Refining a nanobody against CsgH

The target is CsgH, a curli-like amyloid fiber formation chaperone from Rhodocyclales.

Target sequence: MKSVGDYSMYVPWWGYALIMLLAGVGDAMAASSGVRVWAEVTRDGNRWTVAPHVAADAGRVLRYEMSTSKEGPSGRSSTRQGGRVVTQGDAARPLATVQIELGGHDHCKVAVRVLDGDVPVGDLSLQLPD

Starting nanobody, numbered sequentially along the chain: QVQLVESGGGLAKPGGSLRLSCVATGTLSGIYAMGWYRQAPGKDRELVAEITSSGSTKYADSVKGRFTISRDDAKNAVYLQMSDLKSEDTAVYYCNIAERGPDSDYGDTREYWGQGTRVTVSS

Computed backbone of the complex, before any changes:
């Protein structure tokens, strides 16, 4: 099995289902807002599952927006999803979950924004394959 | 995974008509609202029409009397009949469907957007 894949770090990348936790990109936004956003990413062959989560002090009502875009030889697709979530402290709250089929040379971007009212309070951005 | 597919946009002359359609694929179990939004170049997205699961409707003032929203629950579809079209109606029209989230005890919700269908009204 390959011990190095698309990452530059020494993390094993063998072709089996793997749960990967990716930190959100908005560290400064998280520090000022108290909102943490991350995603669980798993892979089964060419099928990728992305499951974003949020956590913040209990009782906050937050909105989220999630966009997914895929491009490559297998075609082009995009989705936009969103919703409302009520935070529960340290308990992670799931947002939308997407499954994406990526063949060779396909690329996918997933972006999540979390808002308090109209104010951005967290985000997450990732590309697949990673 | 839910996807929304819009159709029915295109070119129309002032005074003309178009019918927009939006069909959801995938499983939806708690739809409480369906609607149409539009975004003209350089403007914010605005609500055009909304229909709730109880059948209540809401329209933007600029389209009242000219546009009619309707739904077909068997197909998970929402429609916008546009009549007496004006140049000001030129925009990309987006379908939106809202459902209760997986943990509805907290009031969580989910919403889905189509990619948009362009409507151009010009003489």

All structures and binding outcomes here are computed predictions, not measurements.

The first trial makes the replacement D108Y in the binder's CDR3 loop. Asp108 rests against target Val85, hydrogen-bonds to the backbone of Val86 and forms a salt bridge with Arg93. The variant's affinity is estimated to be far lower than that of the starting design, which remains the template, the best design so far. No reliable binding arrangement emerges. A bulky, neutral tyrosine cannot pair charges with arginine and probably fits this site poorly.

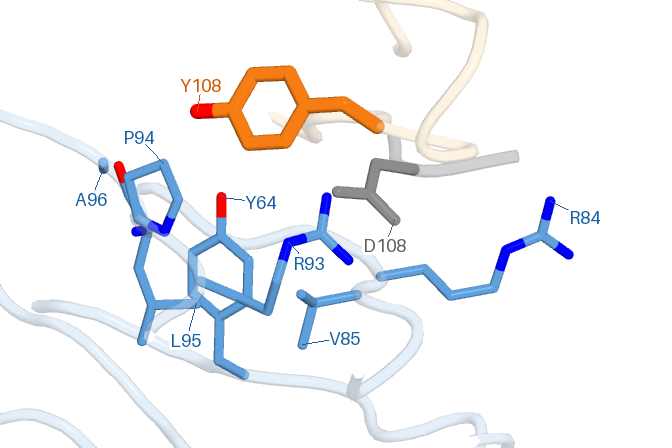
D108Y overlaid on the earlier design's pose near target Val85 and Arg93, with the old side chain gray, the new one orange and target residues blue. Here and below, any dashes link polar atoms that lie close in one sampled model; the text goes by what most predictions agree on, which may be fewer bonds.

Next comes E111D, also in CDR3. Binder Glu111 lies against target Gly82, and their backbones are hydrogen-bonded. With E111D, predicted binding comes out stronger, and this variant becomes the template. Aspartate keeps those contacts, touches target Ser3 and adds a hydrogen bond to the backbone of Gly83. Being one carbon shorter, it probably holds its carboxylate nearer the main chain that these glycines leave exposed.

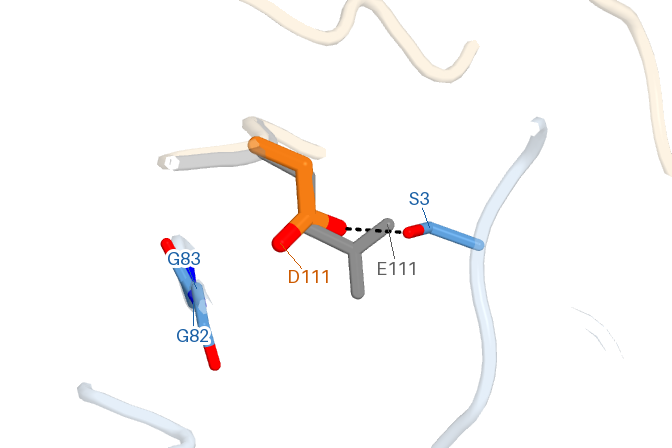
E111D beside target Ser3, Gly82 and Gly83, with the old binder overlaid on the new pose.

T109H alters a CDR3 threonine that hydrogen-bonds to the backbone of target Arg84 through both its main chain and its side chain. The prediction for T109H is that binding is sharply down, so threonine stays. The model cannot place this variant with confidence. Histidine is polar, but its ring probably cannot offer a hydrogen bond from the spot that the threonine hydroxyl occupies.

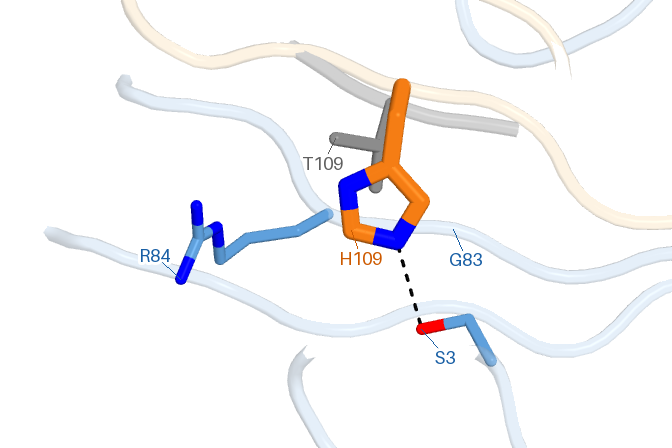
T109H with target Ser3, Gly83 and Arg84.

Y106P replaces a CDR3 tyrosine that leans on target Gln88 and Arg93. When modelled, it looks like a major downgrade and is set aside. No dependable pose is found. Proline removes the broad aromatic surface and restricts the backbone, and either change could unsettle the loop.

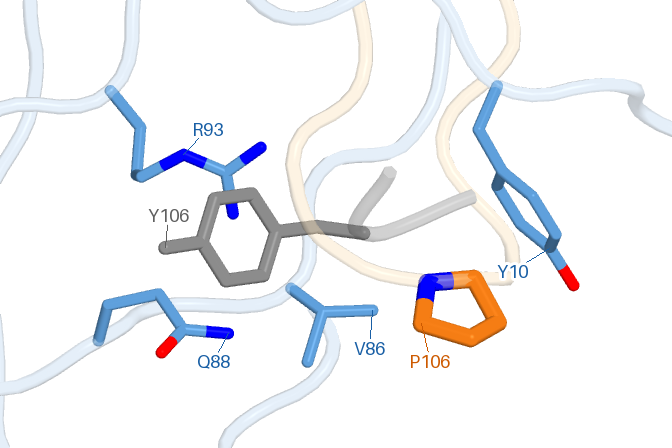
Y106P with target Val86, Gln88 and Arg93.

A98L enlarges an alanine near the base of CDR3 that only grazes target Val4. The variant is predicted to bind far worse, and the template is unchanged. Leucine makes no persistent contact with the target. The contacts do not explain so large a loss, though the extra bulk may disturb the loop's shape.

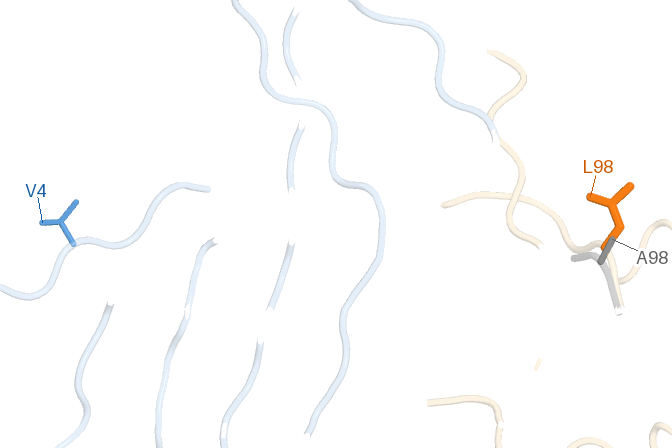
A98L with target Val4.

Y106S returns to the binder tyrosine that lies against target Gln88 and Arg93. Its affinity is estimated to be lower than the template's, so tyrosine is kept. Serine only brushes target Val86, Gln88 and Arg93. This suggests that the ring supplies useful packing, while the milder loss than with proline hints that backbone freedom also matters.

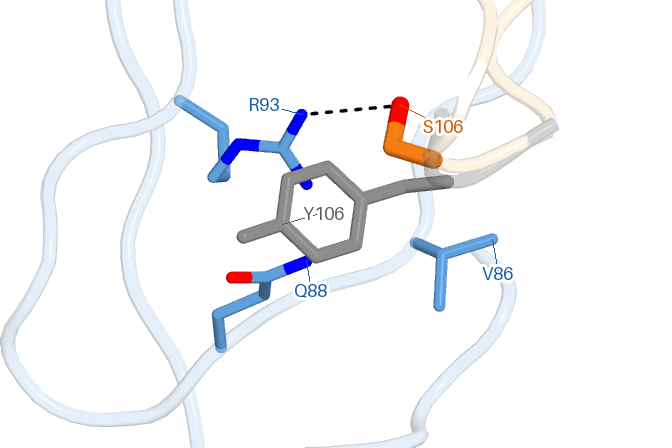
Y106S with target Val86, Gln88 and Arg93.

R110K exchanges one positive side chain for another in CDR3, where Arg110 hydrogen-bonds to the backbone of target Leu95. With R110K, computed binding comes out much weaker, and arginine stays. The variant has no well-defined position on the target. Charge alone is evidently insufficient: arginine's longer reach and flat, hydrogen-donating guanidinium group probably suit this target loop better than lysine's single amine.

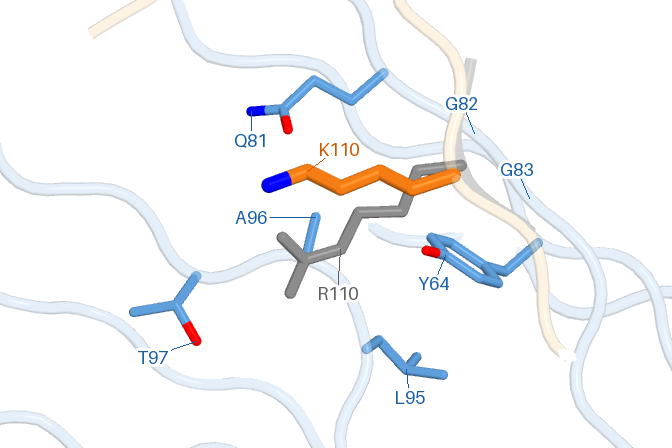
R110K with nearby target residues, including Tyr64, Gln81 and Leu95.

T109L puts a hydrophobic residue in place of the threonine bonded to the backbone of target Arg84. The prediction is that binding is steeply down, and the replacement is dropped. No trustworthy complex is obtained. Leucine is larger and has no hydroxyl, so it probably crowds the site while leaving a target backbone group without its partner.

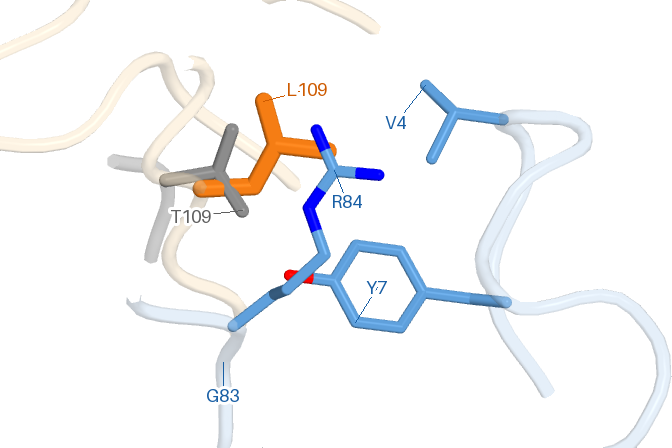
T109L with target Val4, Tyr7, Gly83 and Arg84.

D103W replaces a CDR3 aspartate that forms a salt bridge with target Arg93. In the model it looks like an upgrade, and E111D+D103W becomes the template. Yet tryptophan has no lasting contact with the target. The pose shifts, and binder Tyr106 leaves target Gln88, while binder Asp111 and Gln115 lose their hydrogen bonds to the backbones of target Gly83 and Ser78, respectively. These contacts do not explain the gain. An indirect effect on loop shape is possible, and this particular salt bridge appears dispensable.

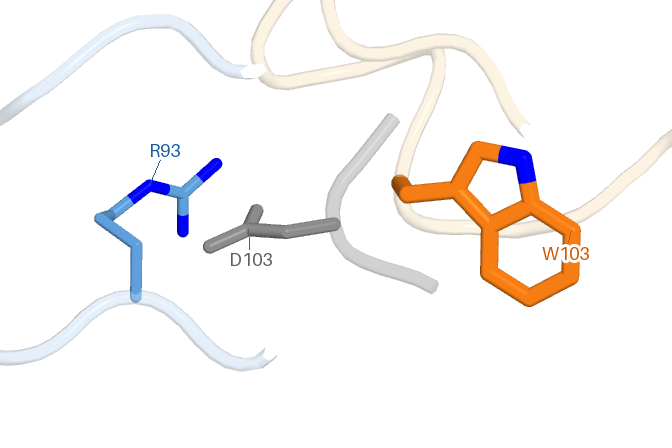
D103W with target Arg93.

D108E lengthens the binder aspartate that now touches target Arg84 and Val85, hydrogen-bonds to the Val86 backbone and pairs with Arg93. The variant is predicted to bind worse, so aspartate stays. Glutamate retains these interactions and also rests against Val86, but binder Tyr106 loses its contact with target Arg93. The longer side chain may hold that arginine away from the ring. Together with D108Y, this suggests that both charge and length matter here.

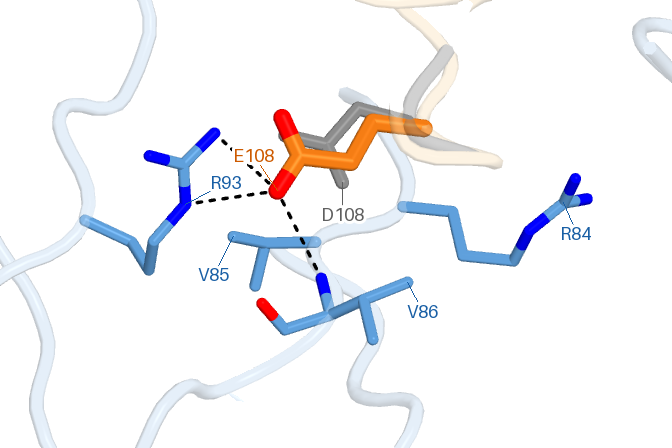
D108E with target Arg84, Val85, Val86 and Arg93.

T109V swaps a hydroxyl for a methyl group. In the current template, Thr109 lies against target Arg84 as well as hydrogen-bonding to its backbone. The variant's affinity is estimated to be far lower than the template's, and threonine is retained. No convincing pose results. Because valine has nearly the shape of threonine, this comparison points to the hydroxyl, rather than size alone, as the feature that counts.

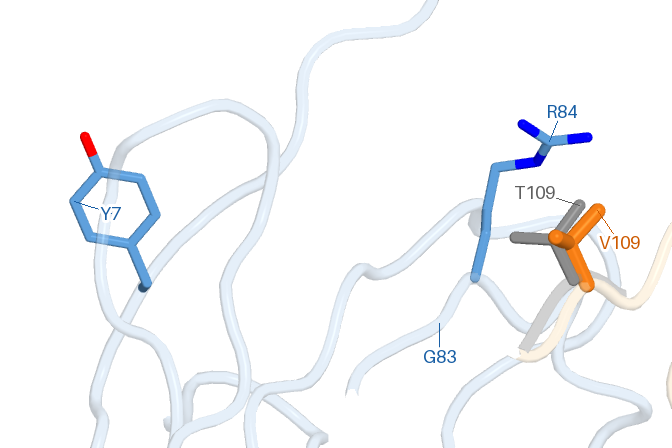
T109V with target Tyr7, Gly83 and Arg84.

D111Q revisits the aspartate introduced earlier, whose main chain and side chain now both hydrogen-bond to the backbone of target Gly82. With D111Q, predicted binding comes out much weaker, so Asp111 is carried forward. The model finds no secure placement. Glutamine is neutral and as long as the original glutamate, so the three residues tried here suggest a preference for a short, acidic side chain.

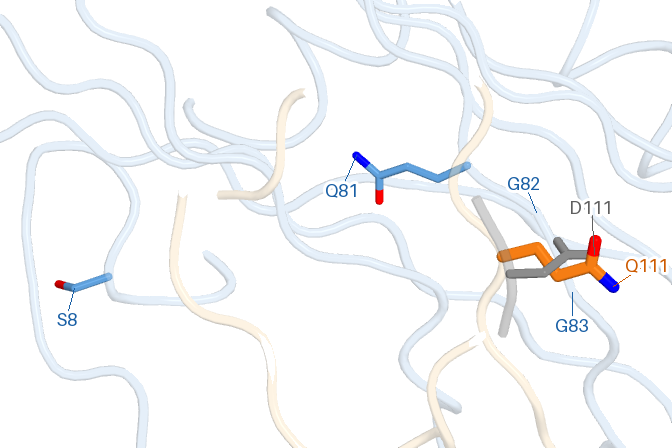
D111Q with target Ser8, Gln81, Gly82 and Gly83.

Y112W enlarges the aromatic residue at the end of CDR3, where Tyr112 rests on target Gln81. The prediction for Y112W is that binding is greatly reduced, and the template stands. The variant cannot be positioned reliably. Its wider double ring may not fit between neighbors 111 and 113, which hold the binder's backbone close to the target's.

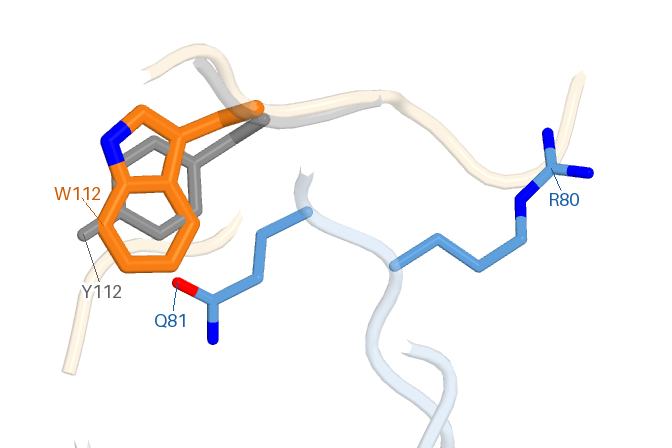
Y112W with target Arg80 and Gln81.

Y106P is now tried on the template containing Trp103, in which Tyr106 lies against target Arg93 alone. Once modelled, it again looks like a severe downgrade and is discarded. As before, no dependable pose appears. The same result in two backgrounds supports the inference that this position needs its ring, its backbone freedom or both.

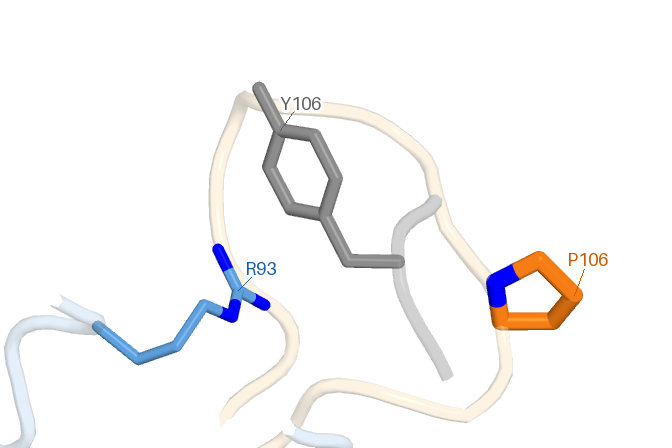
Y106P overlaid on the earlier design's pose, with target Arg93.

T109E places an acid where the binder's threonine touches target Arg84 and hydrogen-bonds to its backbone. The variant is predicted to bind far worse, and threonine stays. Glutamate keeps the main-chain bond and the packing, and forms a salt bridge with Arg84. Binder Tyr106 also regains target Gln88, and binder Asp111 its bond to target Gly83. However, the side-chain hydrogen bond to the Arg84 backbone is gone. Every replacement tried here removes the hydroxyl, and even a new charge pair apparently cannot compensate.

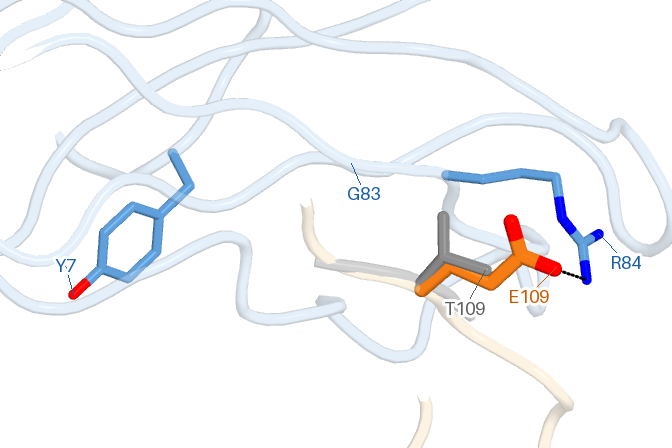
T109E with target Tyr7, Gly83 and Arg84.

G107Y adds a large side chain to a CDR3 glycine whose backbone hydrogen-bonds to target Arg84. Its affinity is estimated to be far lower than the template's, so glycine is kept. No credible binding arrangement is found. The loop may need a backbone conformation that only glycine adopts easily, or may simply lack room for a ring.

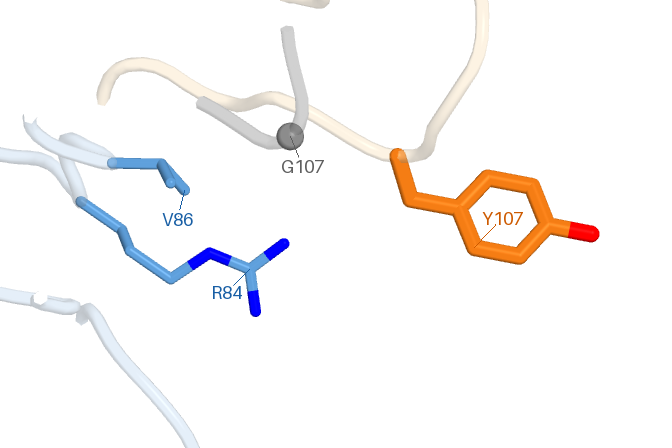
G107Y overlaid on the earlier design's pose, with target Arg84 and Val86.

The best design overall is E111D+D103W. It is predicted to bind far better than the starting nanobody, although its modelled interface is only moderately certain.

Final sequence: QVQLVESGGGLAKPGGSLRLSCVATGTLSGIYAMGWYRQAPGKDRELVAEITSSGSTKYADSVKGRFTISRDDAKNAVYLQMSDLKSEDTAVYYCNIAERGPWSDYGDTRDYWGQGTRVTVSS

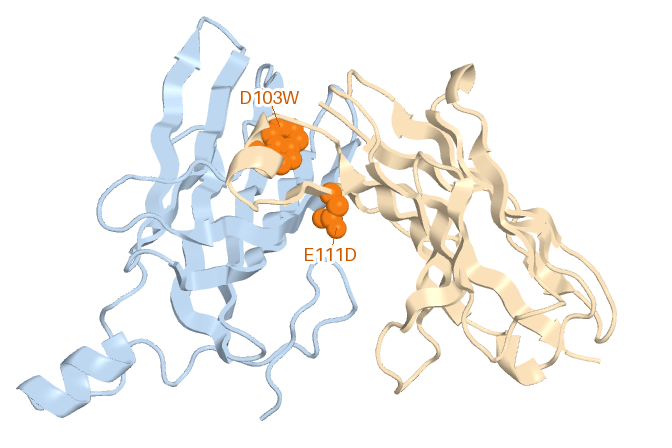
The whole final complex, with the target pale blue, the binder pale orange and the side chains at 103 and 111 as orange spheres.

The predictions favor a binder that runs alongside the target strand from Arg80 to Val86. Binder Thr109, Asp111 and framework Trp113 pair backbone to backbone with target Arg84, Gly82 and Arg80, respectively. Short polar side chains reinforce this pairing: a threonine hydroxyl at 109, an aspartate at 111, and an aspartate at 108 that links the Val86 backbone with Arg93. The target's neighboring loop is best met by Tyr106 against Arg93 and by Arg110 bonding to the backbones of Pro94 and Leu95. Tyrosine is favored at 112, against target Gln81, and small residues at 98 and 107. Tryptophan is preferred to aspartate at 103, for reasons the contacts leave open.

The changes to avoid are proline or serine at 106, added bulk at 98, 107 or 112, longer side chains at 108 or 111, lysine at 110, and loss of the hydroxyl at 109. In these predictions, a precise fit to the target's backbone appears to matter more than extra salt bridges.